Mutating a nanobody against a DUF5675 domain-containing protein

The target is a bacterial DUF5675 domain-containing protein: MGCRIKLVRTTETAESFISDLYLNGIKIGYALELPWKDNQEFISCIPAGQYTAFIRKAETSKWSHDTIQLHHVPERSAIQIHRGNFPDDTDGCILPGTSKGQNSVGSSRIALDKIMAAAVDAGIIFVEISEQSK

The starting nanobody, numbered sequentially along its chain: QVQLVESGGGLVQPGGSLRLSCAASRSPIILFKVGWYRQAPGKERESVASHGKFGRIEYADSVKGRFTISRDNAKNTVYLQMNSLKPEDTAVYYCTTLIVDLGIFSWGQGTQVTVSS

This is the structural model for those sequences.
């Protein structure tokens, strides 16, 4: 049995790209990414598509908590789902939340905790990112 | 690798003002969160102010209302306007950039600020 994390990108501004966030088919909130800037390191979200991922333990990163790290992101390294609420909390990583505001997500810790609970013991973790017409 | 050079420090009386500048080269600062840290003798280095890539600004409680951080991406320069200076503001001030997702700082050499009568 796998863990499937899905972002459906819906709202892009000059500062962010907000997605609907699904965990195993159930909407659990929203995700914040940077806007698309041609996959440029530090300023762009990552390409849409499917990724496998793994749990990165707190001991091996700068974060005080476990995160989900994506495998094989083209031209990017260390792309993670980690806690944060605003565009200035990321250089291209994904910030989950249970609510959204203008260029923001709320309760990022709670959303990440739900993801981690599903990911532990899942065997395989998928992260799918798609874009939806406005 | 970004290179940072601070200037504008000096000796000033209590209540005075100074404007620090930080010239960046080798990388555009638009890519980074920028900030100022300071270190007083016998103390640990502490954050003073930060300016995110998208305009989020934070200050240490001890400097709120007196210091103003700004950045000019076109000139590749970070500023710290320091008003109403107090003796406890005496420190070496460092300009920084931060890659937030990796926790990687770049630092300047520092500029001395001394507030003394």
């Amino acid at each position: 049995m796998g863990c499937r994390i899905k972002l459906v990108r819906t709202t892009e501004t000059a500062e962010s790209f907000i997605s609907d966030l699904y965990l195993n088919g159930i909407k659990i909130g929203y995700a914040l990414e940077l806007p698309w800037k041609d996959n440029q390191e530090f300023i762009s979200c990552i390409p849409a598509g499917q990724y496998t991922a793994f749990i990165r333990k707190a001991e091996t990163s700068k974060w005080s908590h476990d995160t989900i790290q994506l495998h094989h992101v083209p031209e990017r390294s260390a792309i993670q789902i980690h806690r944060g609420n605003f565009p200035d909390d990321t250089d291209g990583c994904i910030l989950p939340g249970t609510s959204k505001g203008q260029n923001s997500v709320g309760s990022s810790r709670i959303a990440l905790d739900k993801i981690m609970a599903a990911a532990v013991d899942a065997g395989i973790i998928f992260v799918e990112i798609s874009e939806q017409s406005k | 690798q970004v290179q940072l050079v601070e200037s504008g420090g000096g000796l000033v009386q209590p209540g005075g003002s100074l404007r620090l500048s930080c010239a960046a080269s080798r990388s555009p600062i638009i890519l980074f969160k920028v900030g100022w840290y300071r270190q007083a003798p016998g103390k640990e280095r502490e954050s003073v102010a930060s300016h995110g890539k998208f305009g989020r600004i934070e200050y240490a409680d001890s400097v709120k209302g007196r210091f103003t951080i700004s950045r000019d991406n076109a000139k590749n320069t970070v500023y710290l306007q320091m008003n109403s200076l107090k003796p406890e503001d005496t420190a070496v001030y460092y300009c920084t950039t931060l890659i937030v997702d990796l926790g990687i700082f770049s630092w300047g050499q520092g500029t001395q600020v001394t507030v003394s009568s």

All structures and effects on binding here are computed, and none has been tested experimentally.

Trial 1, F54R/V100F, is predicted to destabilize the complex severely. In the parent, CDR2's F54 lies against target E15, L34, P87 and D88, while the backbone of CDR3's V100 hydrogen-bonds to target K62 and D91. The mutant has no reliable pose, so either losing the ring or enlarging the valine could be responsible.

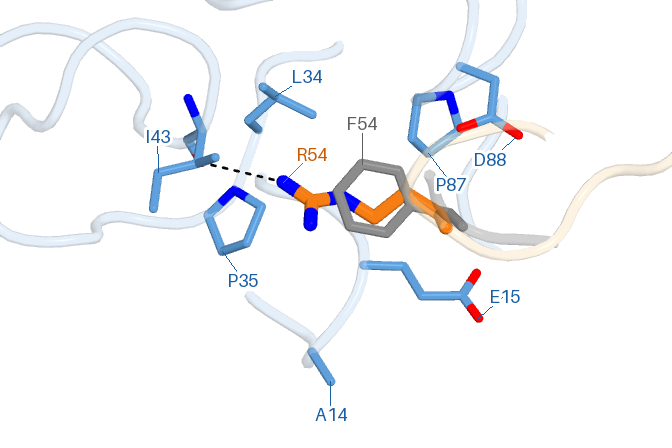
F54R near target L34, P87 and D88, with the old side chain gray, the new one orange and target residues blue. Each close-up shows one of several predicted models, with close polar atoms joined by dashes; a bond that most other predictions lack is treated as absent in the text.

Trial 2 tries L31N/G55N/L102E, and predicted affinity is lower. In CDR1, N31 still meets target F42, though an amide probably suits that ring less than leucine does. N55 and E102 only graze the target, so the contacts reveal no clear cause.

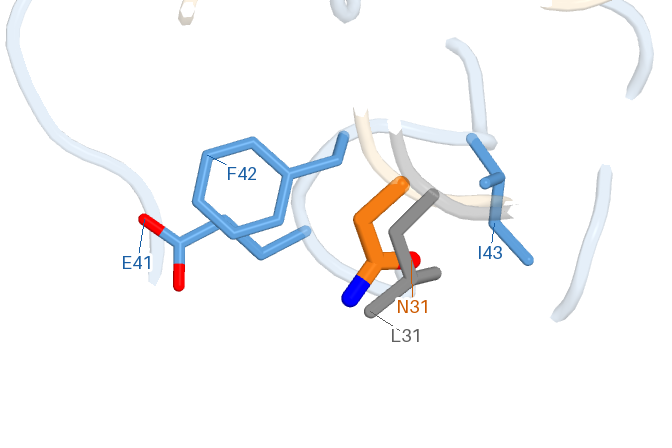
L31N beside target E41, F42 and I43.

With K33N/F54Y/L102K in trial 3, the modelled interface improves. K33 had no stable contact, whereas N33 hydrogen-bonds to the backbone of target D88. Y54 keeps the ring against target E15, L34 and P87, adds P35, and hydrogen-bonds to the I43 backbone, plausibly through its hydroxyl. K102 only brushes the target. Binder L31 and K53 now reach target I43, and K53 trades a bond to the target backbone at F42 for one at T90. The credit cannot be divided, and all three mutations enter the parent.

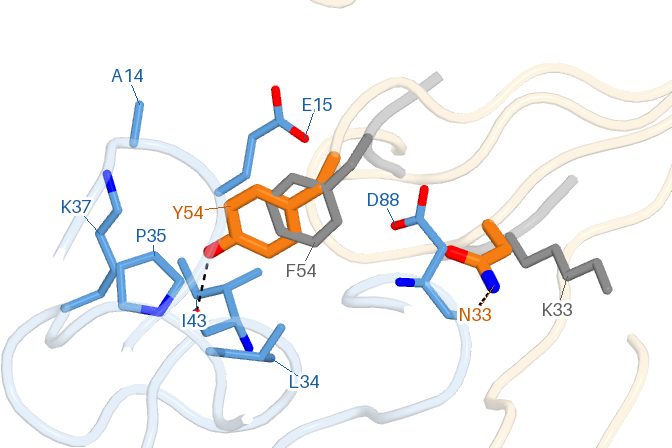
F54Y/K33N with target L34, P35, I43 and D88.

Trial 4, V100L/D101N, is expected to give a weaker binder. The parent's D101 hydrogen-bonds to target H82 and T90 and to the backbone of D91, G92 and C93. N101 retains only its own backbone bond to D91, and L100 loses the bond to target K62. Although the aspartate sits near the negative D91, its network of bonds seems to outweigh any repulsion.

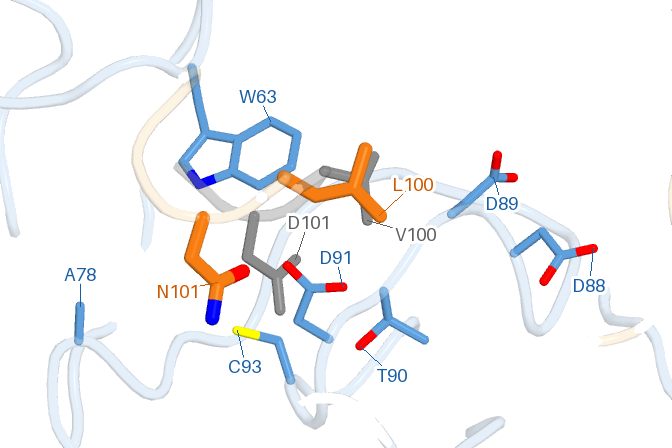
D101N/V100L near target T90, D91 and C93.

In trial 5, L31R/Y54R/V100A is far inferior by the score, and no trustworthy pose emerges. The mutations remove the leucine from target F42 and I43, the ring from L34 and P35, and part of the side chain against D89 and T90. The combined loss of nonpolar surface is a plausible cause.

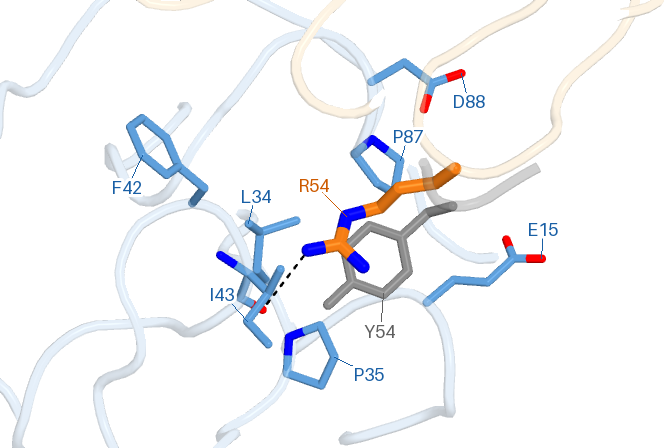
Y54R among target E15, L34, P35 and P87.

For trial 6, Y54N/G55S/D101N, the modelled interface deteriorates sharply, and the binder cannot be placed with confidence. Both the tyrosine's packing and the aspartate's carboxylate are gone. Serine also replaces a glycine whose backbone bonds to target D88, which might strain CDR2.

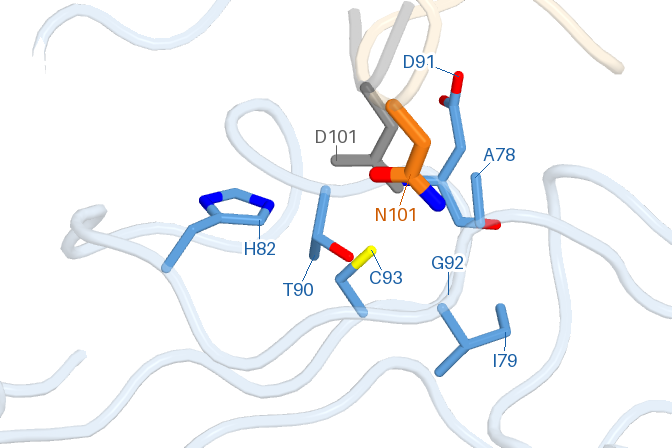
D101N with target H82, T90, G92 and C93.

Trial 7 introduces V100Q/D101S/G103Y, and predicted affinity is much lower. The short S101 bonds to target D89 instead of the H82 and T90–C93 site. Q100 now rests on target W63 and D91, and Y103 on K62, but these contacts apparently cannot replace the aspartate's network.

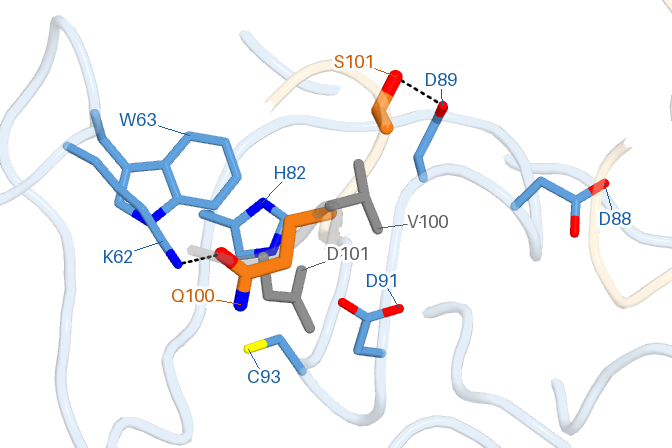
D101S/V100Q near target W63, H82, D89 and D91, with the old binder laid onto the new pose.

L31V/N33S/G55L, trial 8, is predicted to destabilize the complex greatly. Shorter side chains at 31 and 33 may fall short of target F42, I43 and D88, and leucine may crowd the place of G55. Without a dependable pose, these remain guesses.

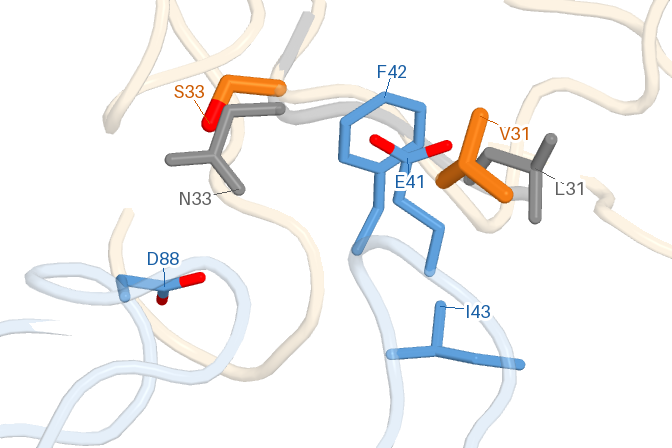
L31V/N33S near target F42, I43 and D88.

Trial 9, I30S/F105K, is superior by the score. Position 30 in CDR1 only skims target I43 before and after, and 105 in CDR3 has no persistent target contact either way. Both swaps replace a hydrophobic side chain with a polar one, but the contacts do not explain the gain. Both are carried into the parent.

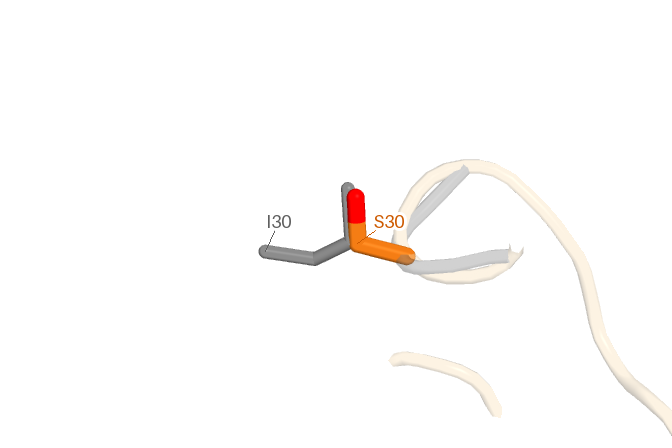
I30S, with no target residue close enough to be drawn.

Trial 10 makes L31R/F32Y/K102L, and the modelled interface deteriorates. In the current parent, K102 forms a salt bridge with target E41 and a hydrogen bond to S77, neither of which leucine can make. R31 keeps target I43 but leaves F42, which Y32 now contacts. The lost charge pair probably contributes.

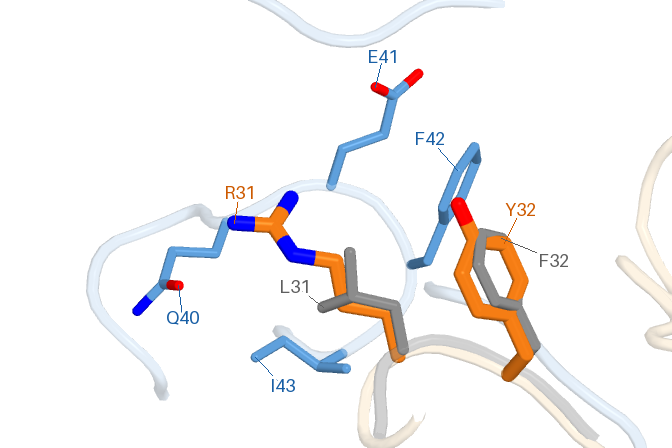
L31R/F32Y beside target E41, F42 and I43.

A weaker binder is expected from R56Y/I99N in trial 11. Y56 preserves the backbone bond and packing with target D88, but loses the arginine's contact with F86 and its positive charge beside an acidic patch. N99 still meets target F42, offering a polar group where isoleucine offered hydrocarbon. Either change could account for the drop.

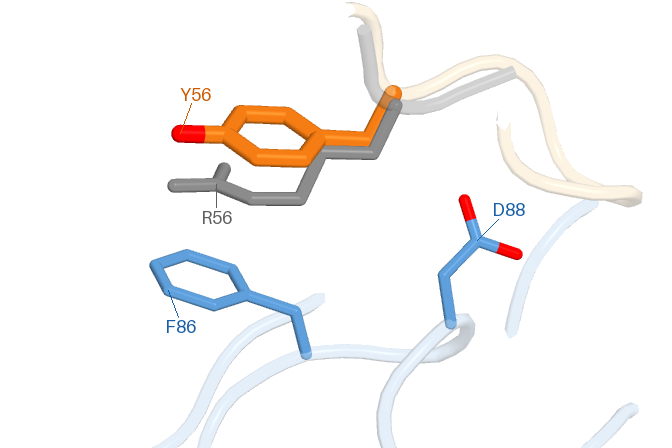
R56Y with target F86 and D88.

In trial 12, N33R/D101E, predicted affinity falls steeply. Yet R33 still bonds to the backbone of target D88, and E101 keeps most of the aspartate's bonds, missing that to G92 while adding contact with W63. Binder L31 and K53 lose target I43, and K53's bond moves from T90 back to F42. The longer side chains may displace the loops, though the contacts hardly explain so large a loss.

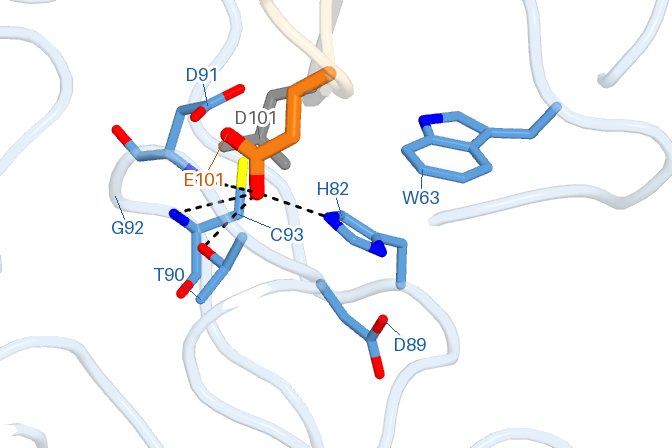
D101E among target W63, H82, T90 and C93.

Trial 13, L31Y/F32I/D101L, is much inferior by the score. L101 lies against target W63, A78, Q80 and C93 with none of the aspartate's hydrogen bonds, suggesting that nonpolar packing is a poor substitute here. Y31 and I32 are both out of contact with target F42, and binder Y54 loses P35 and its bond to I43.

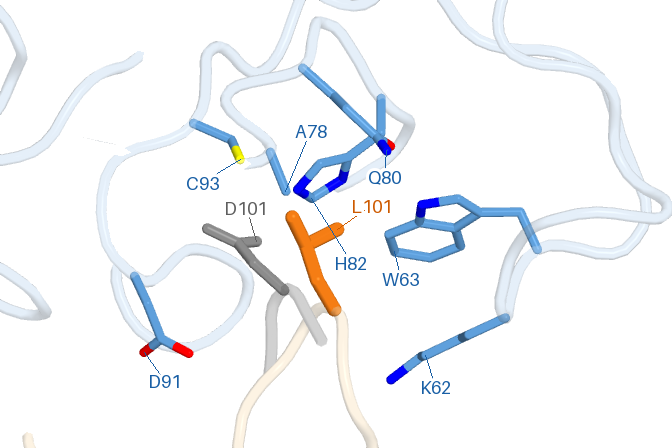
D101L near target W63, A78, Q80 and C93.

With N33F/I99V in trial 14, the modelled interface deteriorates badly. F33 has no polar side-chain group and loses the bond to target D88, while V99 stays on F42. In CDR2, K53 loses target I43 and T90 and Y54 loses P35, although new contacts include a salt bridge from R56 to target D89. The bulky ring at 33 may be disturbing the neighboring loop.

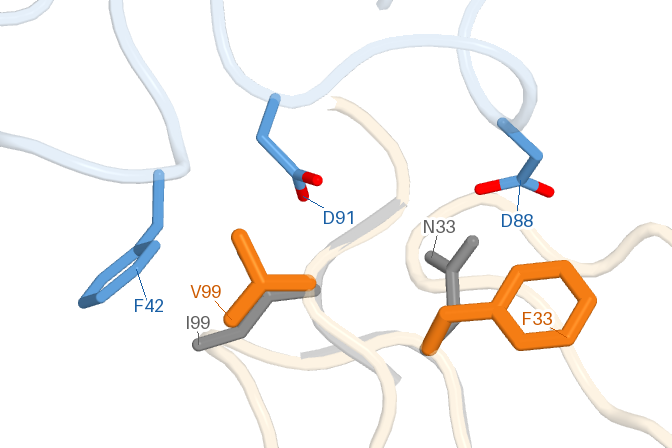
I99V/N33F with target F42, D88 and D91.

Trial 15, N33D/Y54E, is expected to yield a far weaker binder, and its pose is uncertain. The positions that faced target D88 and E15 now carry negative charges themselves. Repulsion is a reasonable inference, along with the loss of the aromatic ring.

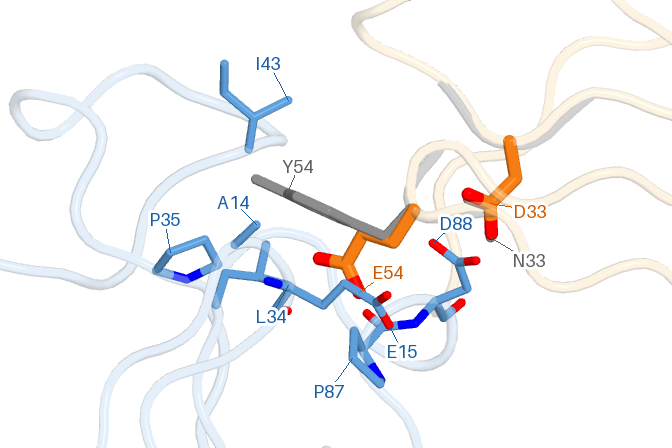
Y54E/N33D near target E15, L34 and D88, with the variant laid onto the earlier design's pose.

Trial 16 pairs L31R/G52S, and predicted affinity is far lower. R31 still contacts target F42 and I43, and S52 in CDR2 gains a hydrogen bond to D88. However, binder N33, K53 and Y54 all lose their bonds to that residue. The serine may be intruding where the loop needs room to hold D88.

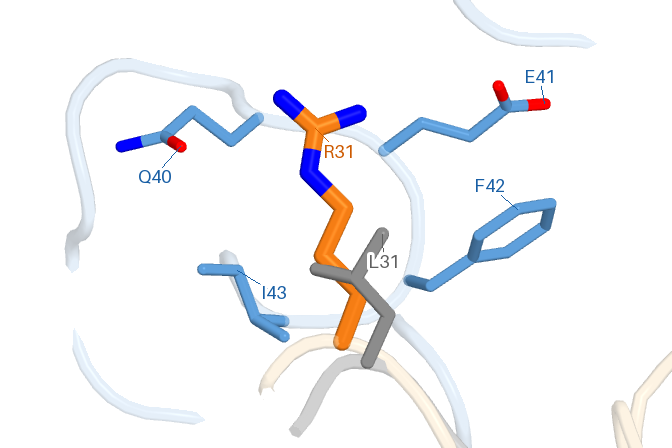
L31R beside target Q40, F42 and I43.

The best design is the parent from trial 9. It carries I30S/K33N/F54Y/L102K/F105K and is far superior to the start by the score, with a confidently modelled interface: QVQLVESGGGLVQPGGSLRLSCAASRSPISLFNVGWYRQAPGKERESVASHGKYGRIEYADSVKGRFTISRDNAKNTVYLQMNSLKPEDTAVYYCTTLIVDKGIKSWGQGTQVTVSS

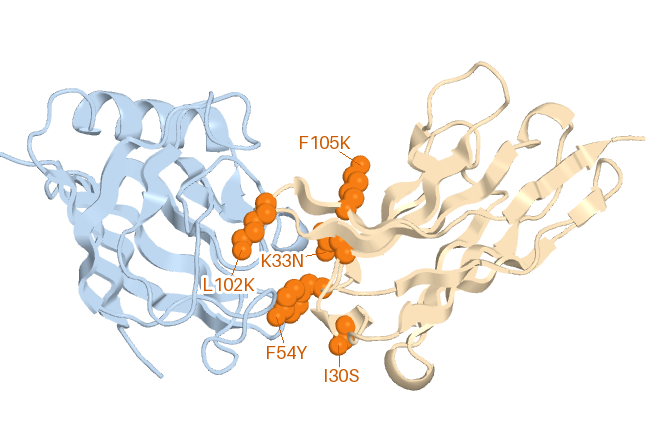
The final complex, with the target pale blue, the binder pale orange and side chains that differ from the start as orange spheres.

For this target, the predictions favor an aromatic ring at binder position 54, against target E15, L34 and P87, with tyrosine also reaching P35 and I43. They favor aspartate at 101, bonding to target H82 and the T90–C93 loop. Every variant with a non-aromatic 54 lacks a reliable pose, and every replacement of D101, even by glutamate, comes with a predicted loss.

Target D88 is best served by the CDR2 backbone from 53 to 56, with glycines at 52 and 55 and asparagine nearby at 33. The binder's hydrophobic L31 and I99 cover target F42, and V100 rests on D89. Positive side chains suit the acidic surface at particular places: K53 pairs with target D91, K102 pairs with E41, and R56 lies along F86 and D88. Peripheral positions 30 and 105 accept polar residues.

The predictions argue against adding arginine at 31 or 54, placing acids or bulky groups at 33, and filling the CDR2 glycine positions. Since mutations always come in groups here, the recurring patterns at 54 and 101 deserve the most weight.